# Fitting a minibinder to a COQ10 START domain protein

A binder at this site had to cover greasy side chains that lay right beside charged ones, and burying a charge without a partner is costly. The target was a coenzyme Q-binding protein COQ10 START domain-containing protein from Chloroflexota, and the binder was a 75-residue minibinder. All structures were modelled, and every outcome is a prediction drawn from those models rather than a measurement.

Target sequence: MIKISATYHHNFTFPADLDACFAYYSRLSQTLSFLPHISIVKSYREDQFRVLYSTTELGIYRVNIYCDLQLNADSAEYRLVIQPLENGTSPTKTSFGLYSLTGQGYYSSESILSRDGDQTTIDFRLQLHSSLPVPLALRLMPENVISKIANEITHWRMREIADGFMRRSIQAFTSMGF

Starting binder sequence: DRLTPAERRRYEAEVEALAFEILDAVADADDPRARGKKRLATIILGVVKNQPDDNPLNAEDYEWLKILLRPYANM

The predicted pose of the binder on its target:
């Protein structure tokens, strides 16, 4: 199994006041749609989703990671939390091929919004934990090596996701203001 | 299975030489294959650079990193 444990922290400024910014990001399914490489597979409730993260890594490896998410918006604290949905009995399917893997991820993030004049500062923290099957093409490689490579890839991808989320969400917001 | 400091420097140099050869070869390219090569080389440099003291790479690990890089370094 490939062991993944990665974190990322990013601050950015949103071009609206605190209440407007919080209301904007509290539209939970819309907010998820700004994440690169992520699609909503199932909506369990307005605040509970199954998402699929899908990428091609190193030009040939297909990686599919399902995450079941609970989203919470706390207007008193101006805090948005995404965390793994508690599914103690839900089946988790893993699979692998010659150059592919599918598994389950445990994603969490926290966004703390604070006033910054007439704008909002967002302190965004995210983390991913997973244990994923090894593609057949890599079967002879030591799992420690595969896991170290996979964690470096994950750190790059988490940075890409955070930066893409910021850019896409701000662009969508400013397009509405016109 | 821990490497001596001299062995570690030798293995690091061998992996880095392959990674930098790839980065130099694709420095000005922007097609998807070139981006994939840049990413692989950069990731492997990160694996070597970011070794924790309590879980360092051993000799077999370095040989596998070279195996991953070698097909791209000779293009």

The target presented a helical face running from N144 to R157, a loop carrying L140, M141 and P142, and a neighbouring stretch of strand and loop around L58. The binder met these with helix 2, helix 3 and the loop between them. Each variant was built on the current lead, initially the starting design, and compared with it.

## Helix 3 and the surface around V145

The first mutation, L65I, changed a binder helix 3 leucine that rested against target I149. The variant ranked about level and was not kept. The isoleucine touched target V145 instead, and the hydrogen bond from binder N50 to target E152 disappeared. One aliphatic contact seems to have stood in for another.

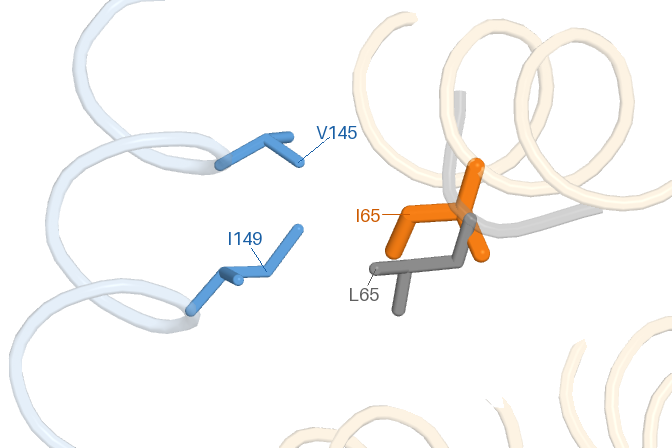
L65I beside V145 and I149, with the old side chain gray, the new one orange and target residues blue. In every panel, a dashed line is a polar contact in that particular model; the text goes by what most predictions agree on, which may be fewer bonds.

W64F shrank the neighbouring tryptophan, which lay across target L140, M141 and P142. This variant ranked lower, and the model could not place it reliably on the target. The smaller ring probably covered too little of that hydrophobic loop.

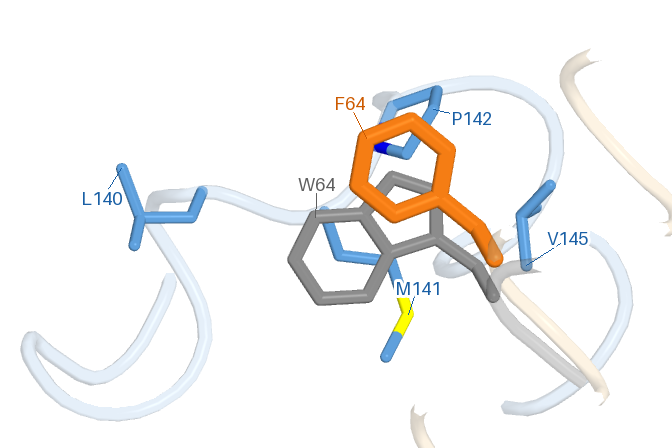
W64F with target L140, M141, P142 and V145.

The next variant combined W64I at the same position with V47E, replacing a helix 2 valine that contacted target K148, I149 and E152. The pair was inferior by the score, with no dependable binding geometry. Losing the broad ring or putting a carboxylate near I149 and E152 could each have been responsible.

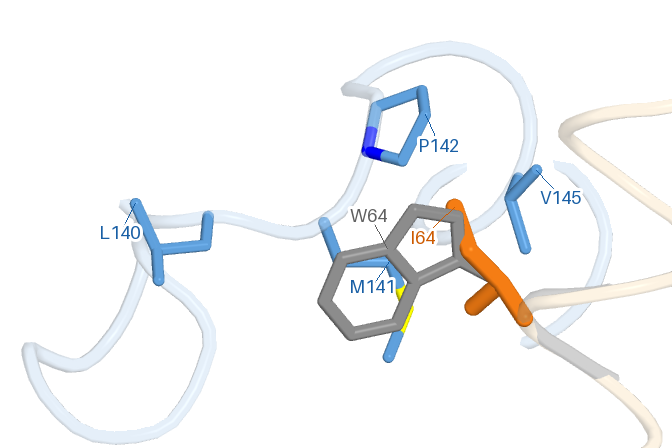
W64I, overlaid on the earlier design's pose, with target L140, M141, P142 and V145.

D61E lengthened a helix 3 aspartate that sat against target V145. It came out far ahead in the prediction and became the current lead. The glutamate packed against target N144 and V145, hydrogen-bonded to N144 and formed a salt bridge with K148, although that bridge did not persist in later models. The extra reach may have helped, but so may the removal of aspartate, which favors helices poorly and held its charge close to a hydrophobic neighbour.

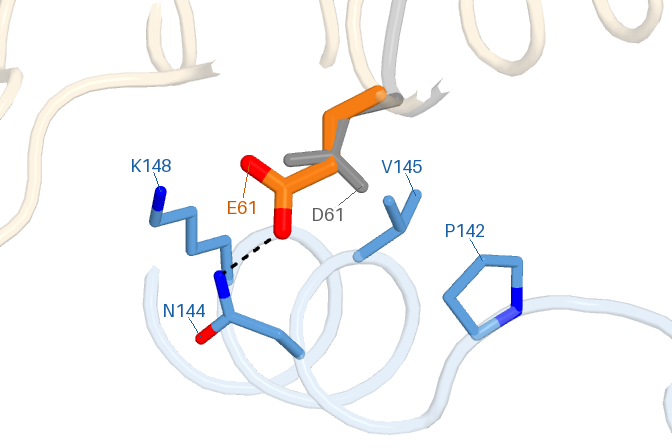
D61E with target P142, N144, V145 and K148.

## The L58 edge and the flanks of the helices

In helix 2, R39Q replaced an arginine that leaned on target W156 and lay near the like charge of R157. The variant ranked higher and was carried forward. Glutamine kept the W156 contact, packed against target L58, and hydrogen-bonded to E57 and the L58 backbone, while binder I43 picked up contact with target I149. The neutral amide likely relieved repulsion while suiting the polar groups at this edge.

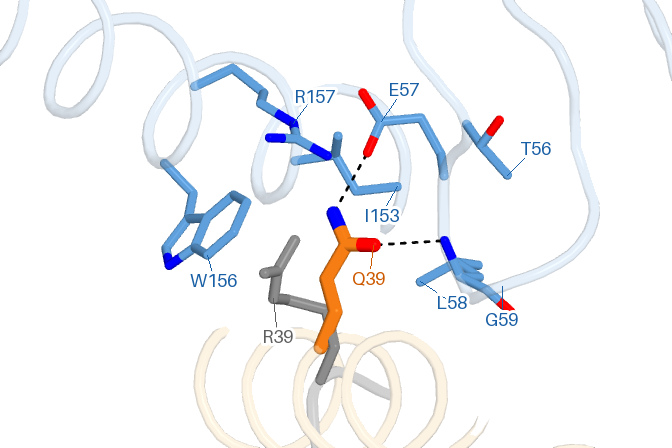
R39Q with target E57, L58, W156 and R157.

E61Y put an aromatic ring in place of the glutamate that touched target N144 and V145. It ranked far worse, and no trustworthy pose emerged. The ring was perhaps too bulky for this spot.

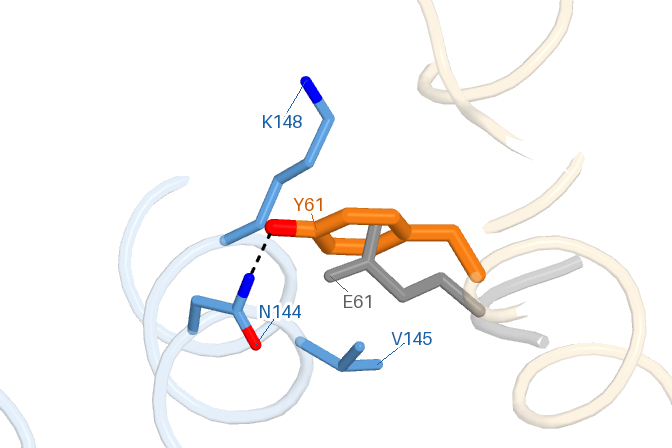
E61Y with target N144, V145 and K148.

R33I in helix 2 and P71E in helix 3 were made together, at positions with no consistent target contact. The combination was computed to be favorable and became the current lead. Neither new side chain engaged the target, but binder Y72 now packed against target L58 and hydrogen-bonded to its backbone. Removing the proline may have let the end of helix 3 settle there, though neither mutation was tested alone.

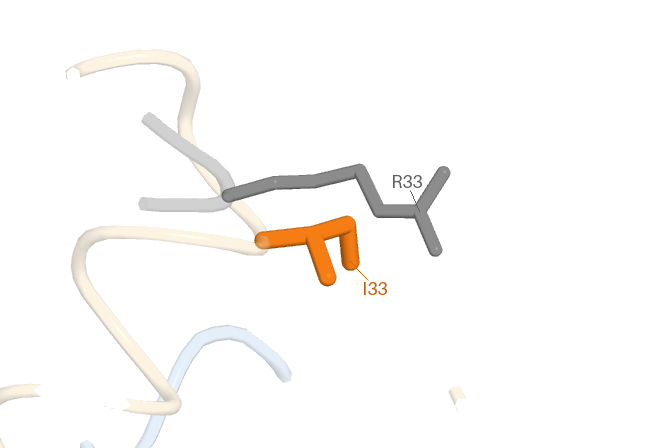
R33I, with no target residue close enough to be drawn.

## The face of the target helix

I43D placed an acid in helix 2 where isoleucine nestled among target I149, E152, I153 and W156. The variant fell far behind in the prediction and could not be positioned with confidence. A carboxylate here would presumably be stripped of water among nonpolar groups and repelled by E152.

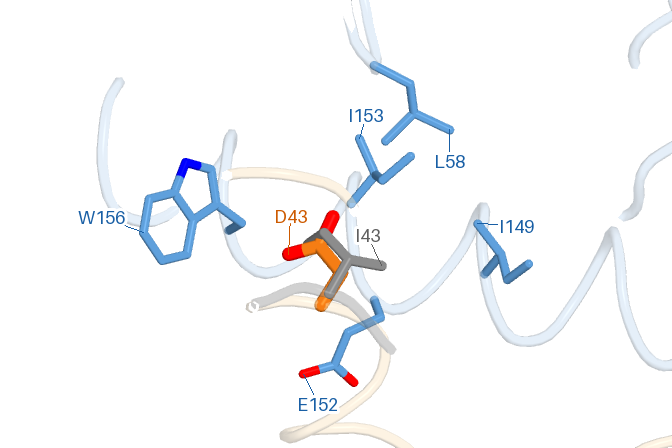
I43D, overlaid on the earlier design's pose, with target I149, E152, I153 and W156.

E61A cut the glutamate that met target N144 and V145 down to a methyl group. The ranking hardly moved, and the lead kept E61. Alanine only grazed V145, and binder N55 also lost its hydrogen bond to N144. Glutamate's polar contacts therefore looked dispensable, suggesting that the earlier gain owed much to replacing aspartate with a helix-friendly residue of modest bulk.

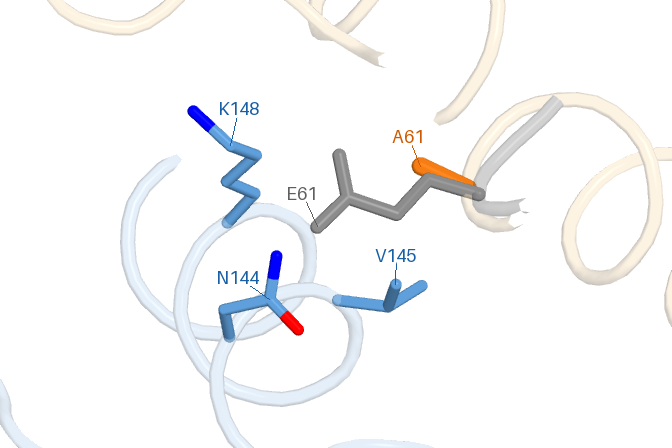
E61A with target N144, V145 and K148.

In the binder's connecting loop, N55R replaced an asparagine that hydrogen-bonded to target N144 and made a backbone hydrogen bond with K148. The result was roughly a tie, so the lead stood. Arginine merely brushed K148, while binder W64 gained contact with target V145. Either the lost bonds contributed little or the added packing offset them.

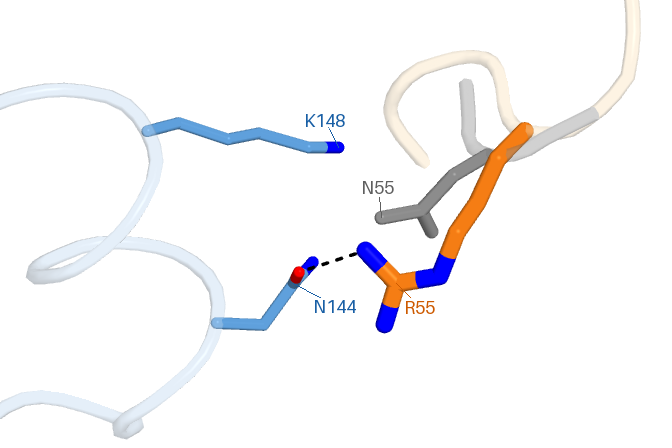
N55R with target N144 and K148.

## Along helix 2

Q39Y exchanged the glutamine that bonded to target E57 and the L58 backbone for tyrosine. It was inferior by the score. The ring still touched L58 but made neither hydrogen bond. Binder I44 took over from I43 against target I149, and binder L68 lost contact with target M141. The amide's bonds probably mattered, and the larger ring may have nudged the helices out of their fit.

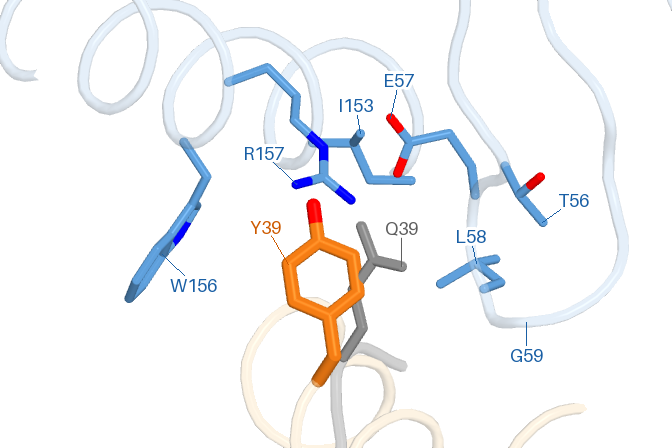
Q39Y with target E57, L58, W156 and R157.

P32N changed a helix 2 proline that only just reached target G59. It ranked about the same and was set aside. Asparagine made an equally faint contact, so the position was probably too peripheral to matter.

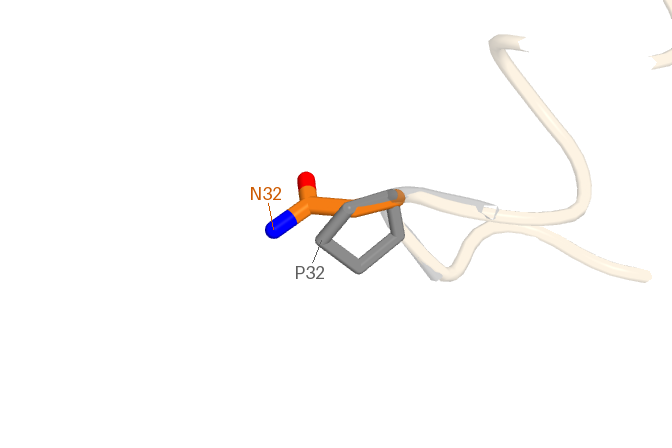
P32N, with no target residue close enough to be drawn.

T42R introduced a long, basic side chain where threonine had no lasting contact with the target. The prediction was essentially unchanged, as was the lead. Arginine found no steady partner either and presumably remained in solvent.

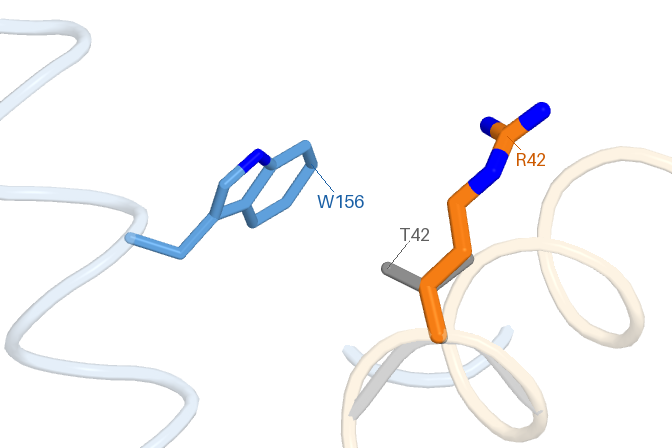
T42R with target W156.

G46Q added a side chain to a helix 2 glycine that skimmed target E152. This variant finished about even with the current lead and was not adopted. Glutamine did pack against E152, but contact with a flexible, charged side chain probably offered little.

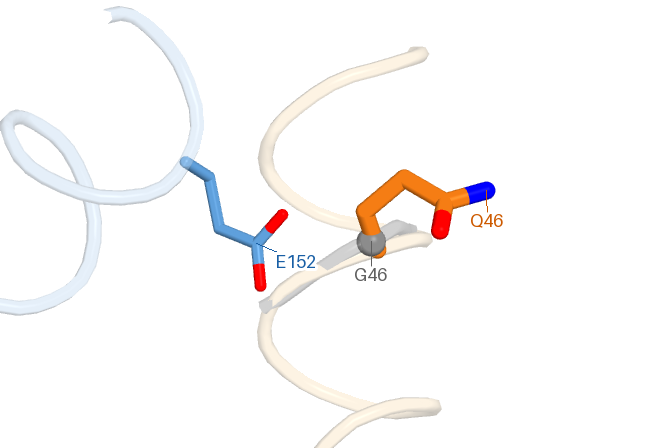
G46Q with target E152.

## Around K148 and I153

L57I altered the branching of a binder loop leucine that lightly touched target K148. It ranked neither higher nor lower to any real degree, and leucine stayed. Isoleucine packed more fully against the lysine, but either aliphatic residue appeared adequate there.

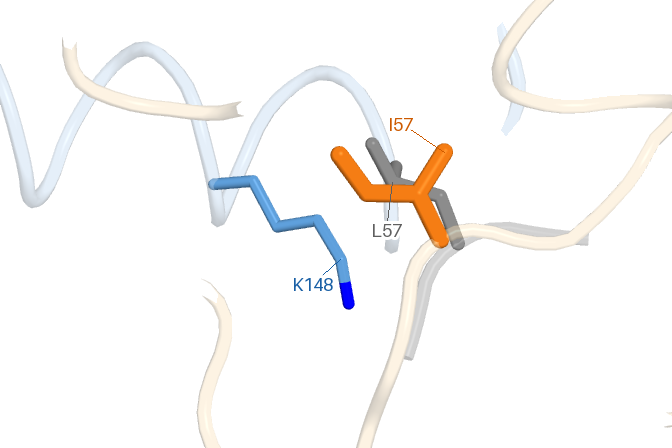
L57I with target K148.

I43E put the longer acid in place of the isoleucine that contacted target I149, E152, I153 and W156. It was computed to be strongly unfavorable. The binder shifted on the target, and of those partners glutamate retained only I153. As with aspartate, the likely cause was a charge forced into a largely hydrophobic patch beside E152.

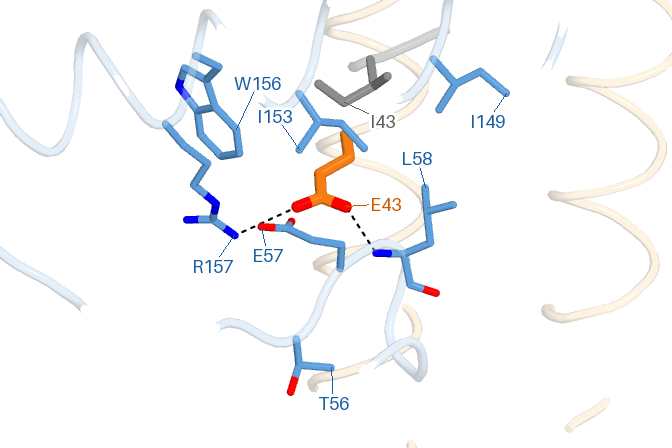
I43E with target I149, I153, W156 and R157.

L57R placed a positive charge at the loop position where leucine grazed target K148. This variant ranked far lower. The arginine sat near the like charge of K148, and binder N55 lost its hydrogen bonds to N144 and K148, although binder M75 gained contact with target I60. Repulsion probably displaced the loop. Since N55R had shed the same bonds without penalty, the placement of the charge was the likelier cause.

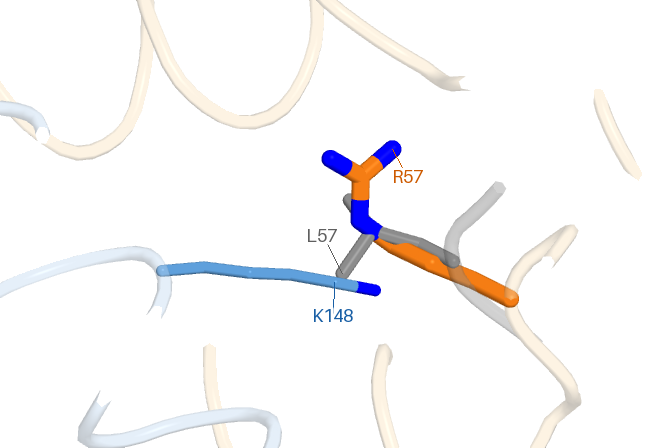
L57R with target K148.

## The assembled interface

The best design carried R33I, R39Q, D61E and P71E. It ranked far better than the starting design, and its interface was modelled with confidence.

Final binder sequence: DRLTPAERRRYEAEVEALAFEILDAVADADDPIARGKKQLATIILGVVKNQPDDNPLNAEEYEWLKILLREYANM

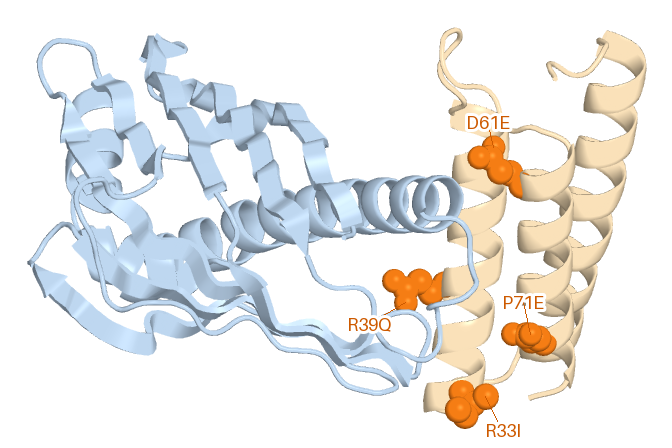
The final complex, with the target pale blue, the binder pale orange and side chains that differ from the start as orange spheres.

The predictions favored a hydrophobic centre, with binder I43 against target I149, I153 and W156, and the broad ring of W64 over L140, M141 and P142. Binder L40, V47, L65 and L68 completed this packing, though L40 and L68 were never varied and V47 never alone. Isoleucine served about as well as leucine at 65.

At the edges, the models preferred glutamine at binder position 39, bonding to target E57 and the L58 backbone, with binder Y72 also reaching L58 once R33I and P71E were present. They favored glutamate or alanine at binder position 61 and an aliphatic residue at 57. Binder positions 32, 42, 46 and 55 tolerated the single substitution tried at each.

The predictions argued against acids at binder position 43, a smaller ring at 64, aspartate or tyrosine at 61, and tyrosine at 39. They also disfavored arginine at 39 or 57, where it faced the positive charge of target R157 or K148, respectively.